# Fitting a minibinder to acetone carboxylase subunit gamma

A tryptophan lies on a strand of our target, acetone carboxylase subunit gamma, with a phenylalanine and several charged residues nearby. What should a 93-residue helical minibinder offer such a surface?

Target sequence: MAMHVTCDHPGCNESVVYKVAAVWRDTRFRELKNYGFSCRDHVGEVFRNAERRWQSWPRVEGEVVEEVGIYDYAPGHRDSQLERLWKLEESYRN

Starting binder: EELYQALLEAQSILENSAPQLDPALLNFLSRAAEKIFDYYWDQEFTAEELSYYIERSEEEIARYEKAPSKFSAADERVIRVLRVIAAELKKLQ

Structure prediction before any mutation:
């Protein structure tokens, strides 16, 4: 069964090159919580939407959700292989 | 397969019933659905992931079973999905 991720922008068929995600952790576990996927052209939109969802995410006792980040994404790569793109994130924080 | 069907049901609950859900169930179901989607996309579960998602599913099921009247009908749908998720993930261990 083959699935593929697509850019979050409605109707976009461009290749996904970014994953927008935040580190989620508690006392026993740590992972990336996914907020979206984006092509090169729509990452700003996806990132800003993710920040809104991050702000409204219901926190439970003992968990931490770190700030939303933008990661360099390629199919078949594990979350641990993704590079965080700090300068790109900074360009969208005004 | 049953894990895939649980993923589809989880996505439906999250799309249609999120405001009615207990916050901890919403939080966990959302994370579990994302992880199972990654599994079907092209990532296998690590042993740590299997243990965590199984244990946390069972914790939420137990919390529900202690006081079912404190939960909505939408929460009950979540619990049914979590029973399937826990059972199917145990087969992968």

Every structure and every effect on binding here comes from computation, not experiment. Each step makes a substitution in the incumbent, the best binder so far, and is judged against it.

## 1. K35->G

Does K35->G strengthen the binder's hold? No, predicted binding gets far weaker. K35, in helix 2, forms a salt bridge with target E31, and the glycine variant cannot be placed reliably. Glycine removes the charge and probably loosens the helix too.

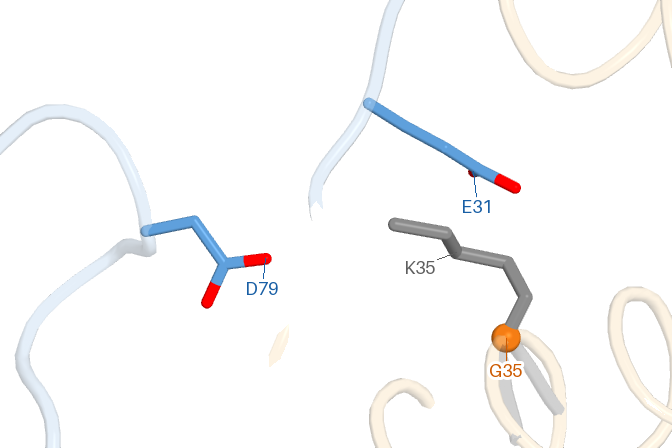
K35->G laid onto the earlier pose, with the old side chain gray, the new residue orange, and target E31 and D79 blue. In every panel, a dashed line is a polar contact in that particular model; only those that persist from model to model count as bonds in the text.

## 2. R56->P

What happens when the binder carries R56->P? Predicted binding deteriorates sharply. R56, in helix 3, sits near the like-charged target R28, while the proline variant has no dependable docking arrangement. Proline lacks the backbone NH that a helix needs, so distortion is the likely cause.

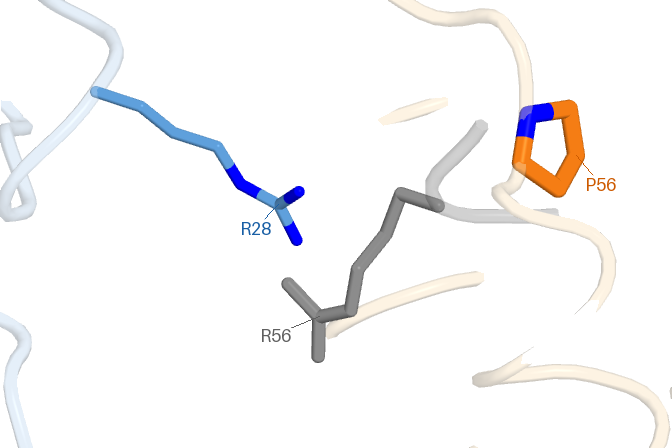
R56->P laid onto the earlier pose, beside target R28.

## 3. R56->V

Could R56->V cost the binder some grip? No, the modelled grip stays much as before. Valine removes the like charge and only grazes target R28. Binder D38 gains a salt bridge to target K19, while binder Y53 leaves target F29. The arginine seems dispensable, which supports blaming proline's backbone.

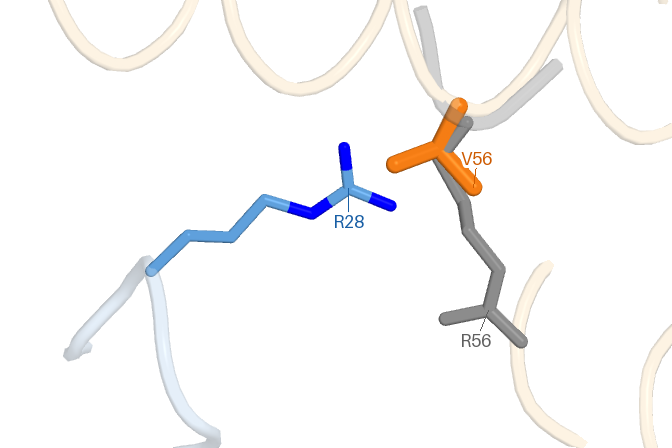
R56->V beside target R28.

## 4. Q43->E

How does Q43->E affect the bound state? Its computed stability is essentially unaltered. This loop residue trades a hydrogen bond to the backbone of target H77 for a negative charge near target D79. That sounds costly, but a loop may have room to adjust.

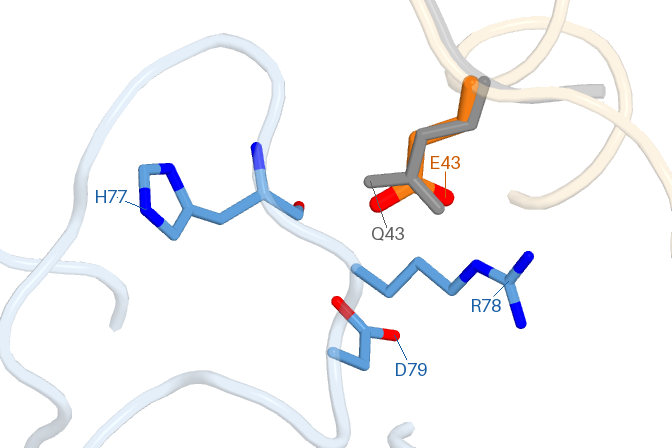
Q43->E with target H77, R78 and D79.

## 5. R56->M

Does R56->M strengthen the hold? No, predicted binding stays roughly where it was. Methionine, like valine, hardly reaches target R28, and contacts elsewhere come and go. Removing the apparent repulsion again brings no clear benefit.

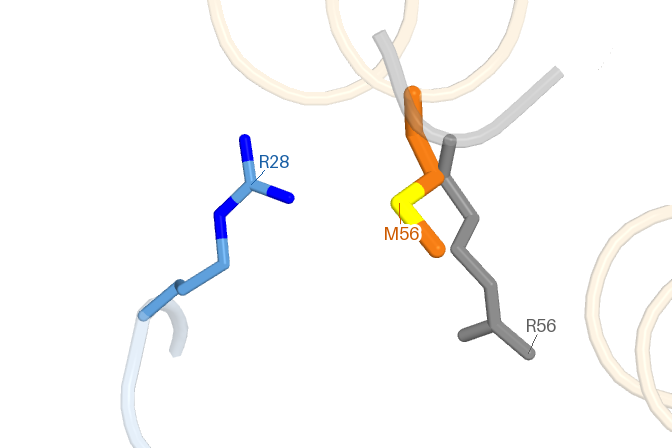
R56->M beside target R28.

## 6. N27->Y

What becomes of binding with N27->Y? It is predicted to deteriorate. N27, in helix 2, rests against target W57 and hydrogen-bonds to target E63 and the backbone of target P58. With tyrosine, the binder's placement becomes uncertain. The ring is probably too large for this niche.

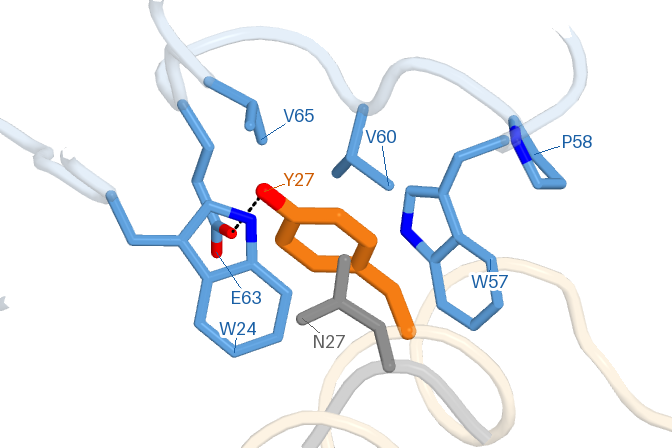
N27->Y among target W24, W57, P58 and E63.

## 7. D42->G

Could D42->G loosen the grip? No, the computed grip is about the same. This loop position loses its hydrogen bond to the backbone of target G76, and glycine makes no lasting contact. The bond may be worth little, or new packing, such as binder L26 against target P58, may compensate.

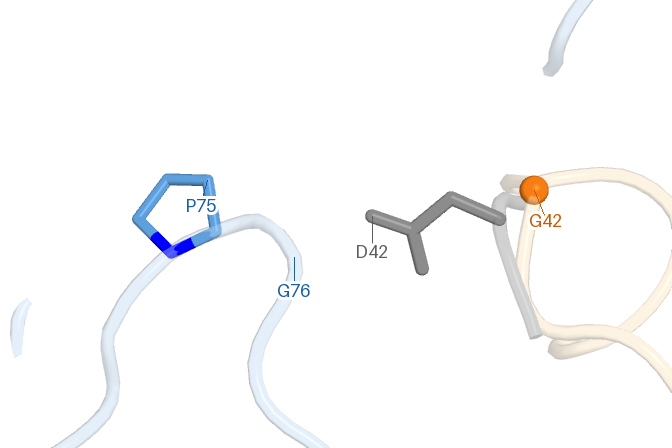
D42->G near target P75 and G76.

## 8. Y40->F

How would you describe the impact of Y40->F? The modelled bound state is about as stable as before. Either ring, in helix 2, lies against target M3, so the hydroxyl appears unnecessary.

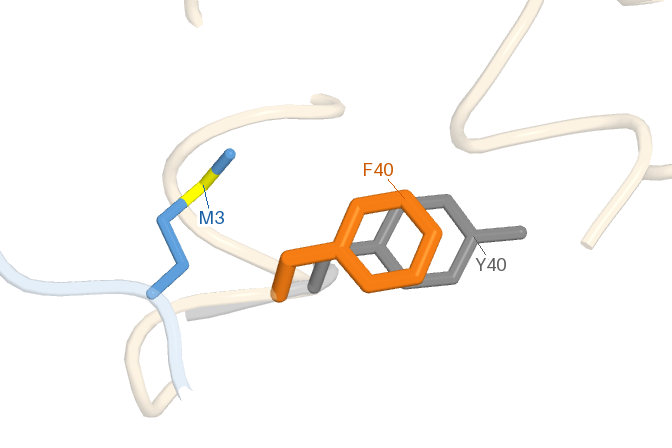
Y40->F beside target M3.

## 9. E34->Y

Does E34->Y give a firmer hold? No, predicted binding stays about level. E34, in helix 2, forms a salt bridge with target K33 and a hydrogen bond to the backbone of target N34. Tyrosine keeps only the packing against N34. Gains elsewhere, including a salt bridge from binder D38 to target K19, may offset the loss.

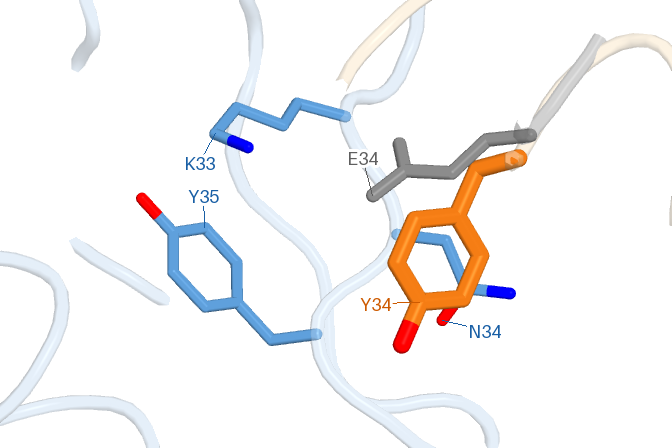
E34->Y with target K33, N34 and Y35.

## 10. E34->D

What happens with E34->D? Predicted binding improves, and this variant becomes the incumbent. Aspartate keeps glutamate's interactions with target K33 and N34 and adds packing against K33, which also gains a hydrogen bond to binder S30. The shorter acid plausibly allows a closer fit while preserving the charge.

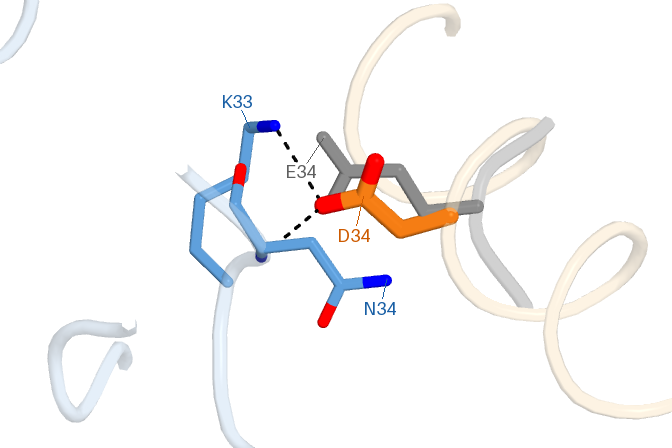
E34->D with target K33 and N34.

## 11. Y52->R

Could Y52->R cost some grip? Yes, the modelled grip loosens. Y52, in helix 3, lies against target W24 and F29. Arginine keeps F29 but leaves W24, and it pairs with target E31 while binder R31 loses that partner. Apparently, a reshuffled salt bridge cannot repay lost aromatic packing.

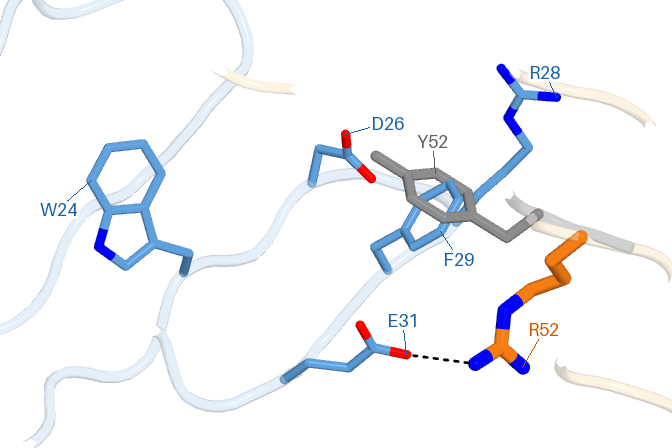
Y52->R among target W24, F29 and E31.

## 12. D38->E

What does D38->E do to the bound state? It is predicted to stabilise it, and the substitution joins D34 in the incumbent. Either acid, in helix 2, pairs with target K19 and sits near target D79, though glutamate drops a hydrogen bond to target N34. Its longer reach may suit the salt bridge better, and a new pairing of binder R56 with target E63 may also help.

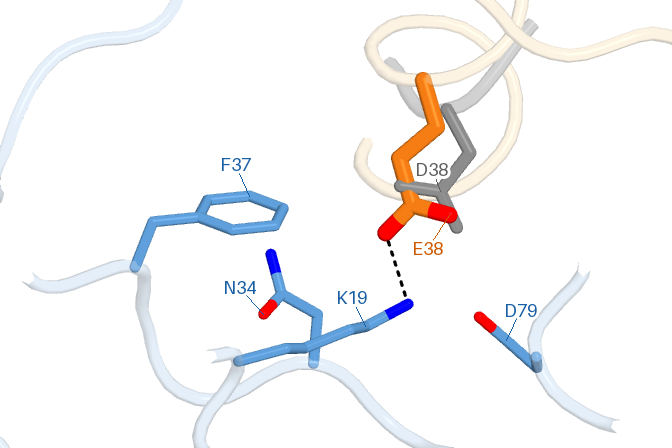
D38->E with target K19, N34, F37 and D79.

## 13. R31->F

Does R31->F strengthen the hold? No, computed binding gets much weaker. R31, in helix 2, both leans on target W24 and forms a salt bridge with target E31. Phenylalanine touches target W24 and K33 but cannot pair with an acid, suggesting that the charge matters greatly.

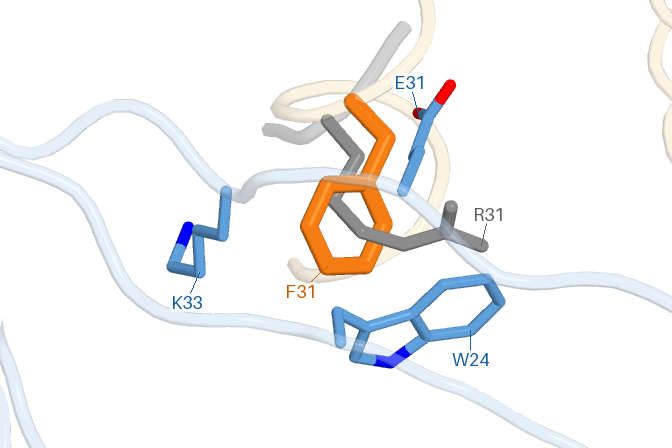
R31->F with target W24, E31 and K33.

## 14. W41->F

How does binding fare with W41->F? It is expected to stay roughly level. W41, at the end of helix 2, spans target M3, V5, F37 and Y73, whereas phenylalanine reaches only M3. The broader coverage seems to add little.

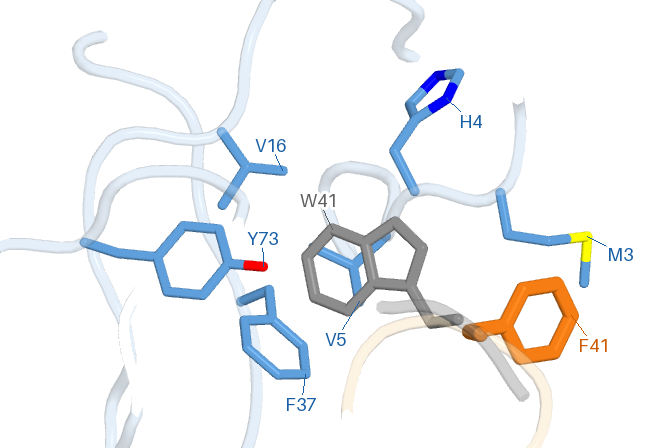
W41->F among target M3, V5, F37 and Y73.

## 15. F45->S

Could F45->S weaken the grip? Yes, the predicted grip loosens greatly. Both residues merely brush target R78 from a loop, so direct contacts do not explain it. Elsewhere, binder K35 loses target E31, and packing against target M3 and V5 thins. Perhaps the phenylalanine supports the binder's own fold, holding helix 2 in place.

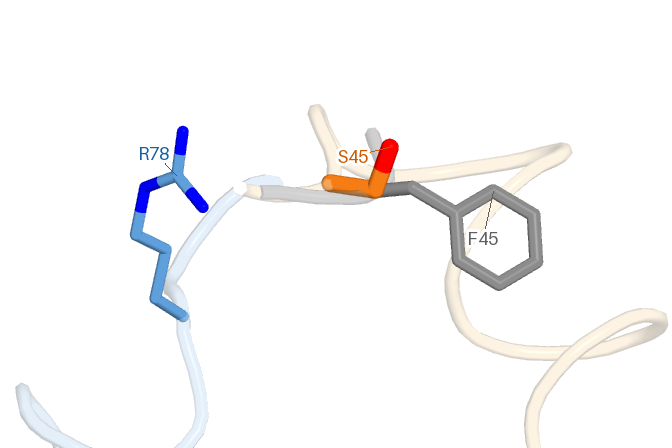
F45->S near target R78.

## 16. F37->Q

How would you characterise the impact of F37->Q? The modelled bound state is stabilised, and Q37 enters the incumbent alongside D34 and E38. Binder F37, in helix 2, rests on target M3 and V5, while glutamine scarcely meets M3. Binder W41 gains target H4 and loses target Y73. These contacts offer no clear reason for the improvement.

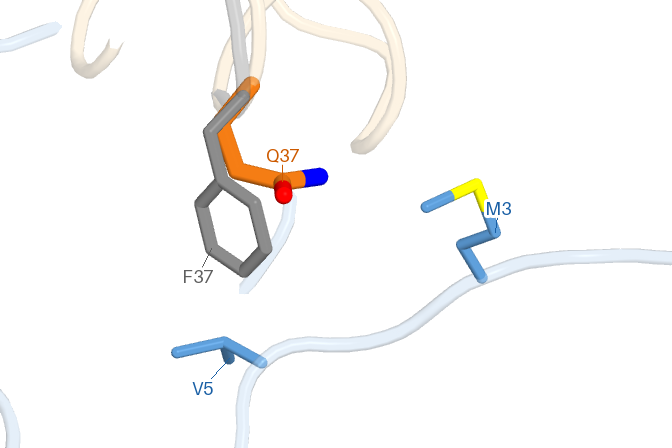
Binder F37->Q with target M3 and V5.

## 17. Y52->Q

Does Y52->Q tighten the hold? No, predicted binding is far weaker. The ring that covers target W24 and F29 is gone, and no trustworthy bound arrangement emerges. Taken with the arginine result, this suggests that the patch favors an aromatic partner.

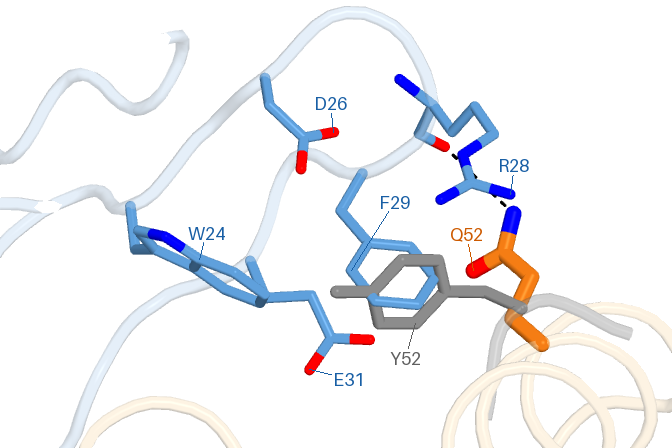
Y52->Q among target W24, R28 and F29.

## 18. E55->R

What follows when the binder carries E55->R? Computed binding deteriorates severely. E55, in helix 3, forms a salt bridge with target R28, and arginine puts a like charge there instead. Binder R56 also loses target E63. Turning attraction into repulsion is the likely cause.

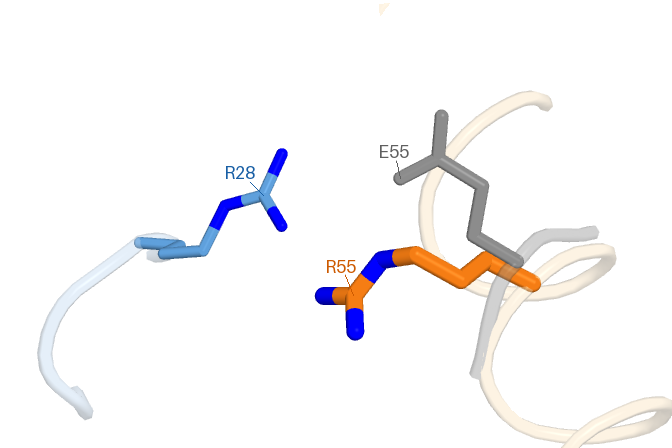
E55->R beside target R28.

## 19. Q43->L

Could Q43->L cost any grip? No, the predicted grip is much as before. In the incumbent, this loop glutamine only skims target H77, R78 and D79. Leucine settles against target G76 and R78 without evident benefit, so the incumbent stays.

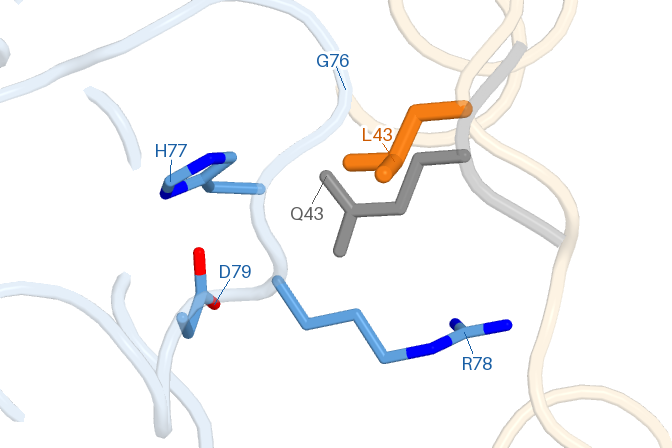
Q43->L with target G76, H77, R78 and D79.

## What does this target want?

The best design overall carries E34->D/F37->Q/D38->E and is predicted to bind far better than the start.

Final binder: EELYQALLEAQSILENSAPQLDPALLNFLSRAADKIQEYYWDQEFTAEELSYYIERSEEEIARYEKAPSKFSAADERVIRVLRVIAAELKKLQ

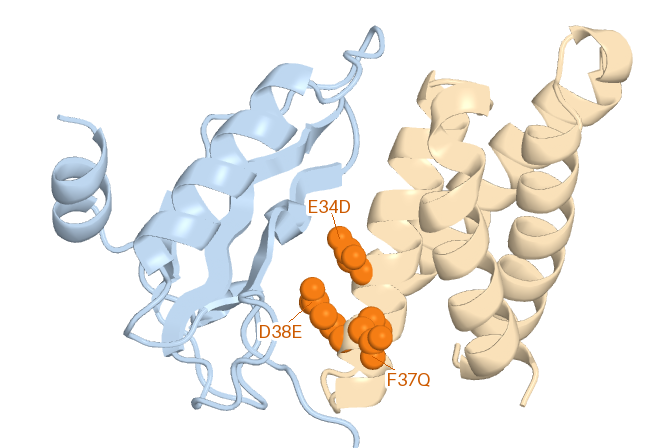
The final complex, with the target pale blue, the binder pale orange, and side chains that differ from the start as orange spheres.

The predictions favor aromatic packing surrounded by complementary charges. Binder Y52 covers target W24 and F29, the basic R31 and K35 pair with target E31, and the acidic E55 pairs with target R28. A compact polar residue at binder position 27 suits the niche by target W57 and P58.

Length matters too: the models prefer aspartate at binder position 34, beside target N34, and glutamate at 38, facing target K19. They also prefer glutamine to phenylalanine at binder position 37, and phenylalanine to serine at 45, although direct contacts explain neither choice.

Binder positions 40 to 43 tolerate the substitutions tried, and 56 accepts valine or methionine. The predictions argue against glycine or proline within the interface helices, a bulky ring at 27, losing the ring at 45 or 52, and removing or reversing the charges at 31, 35 and 55.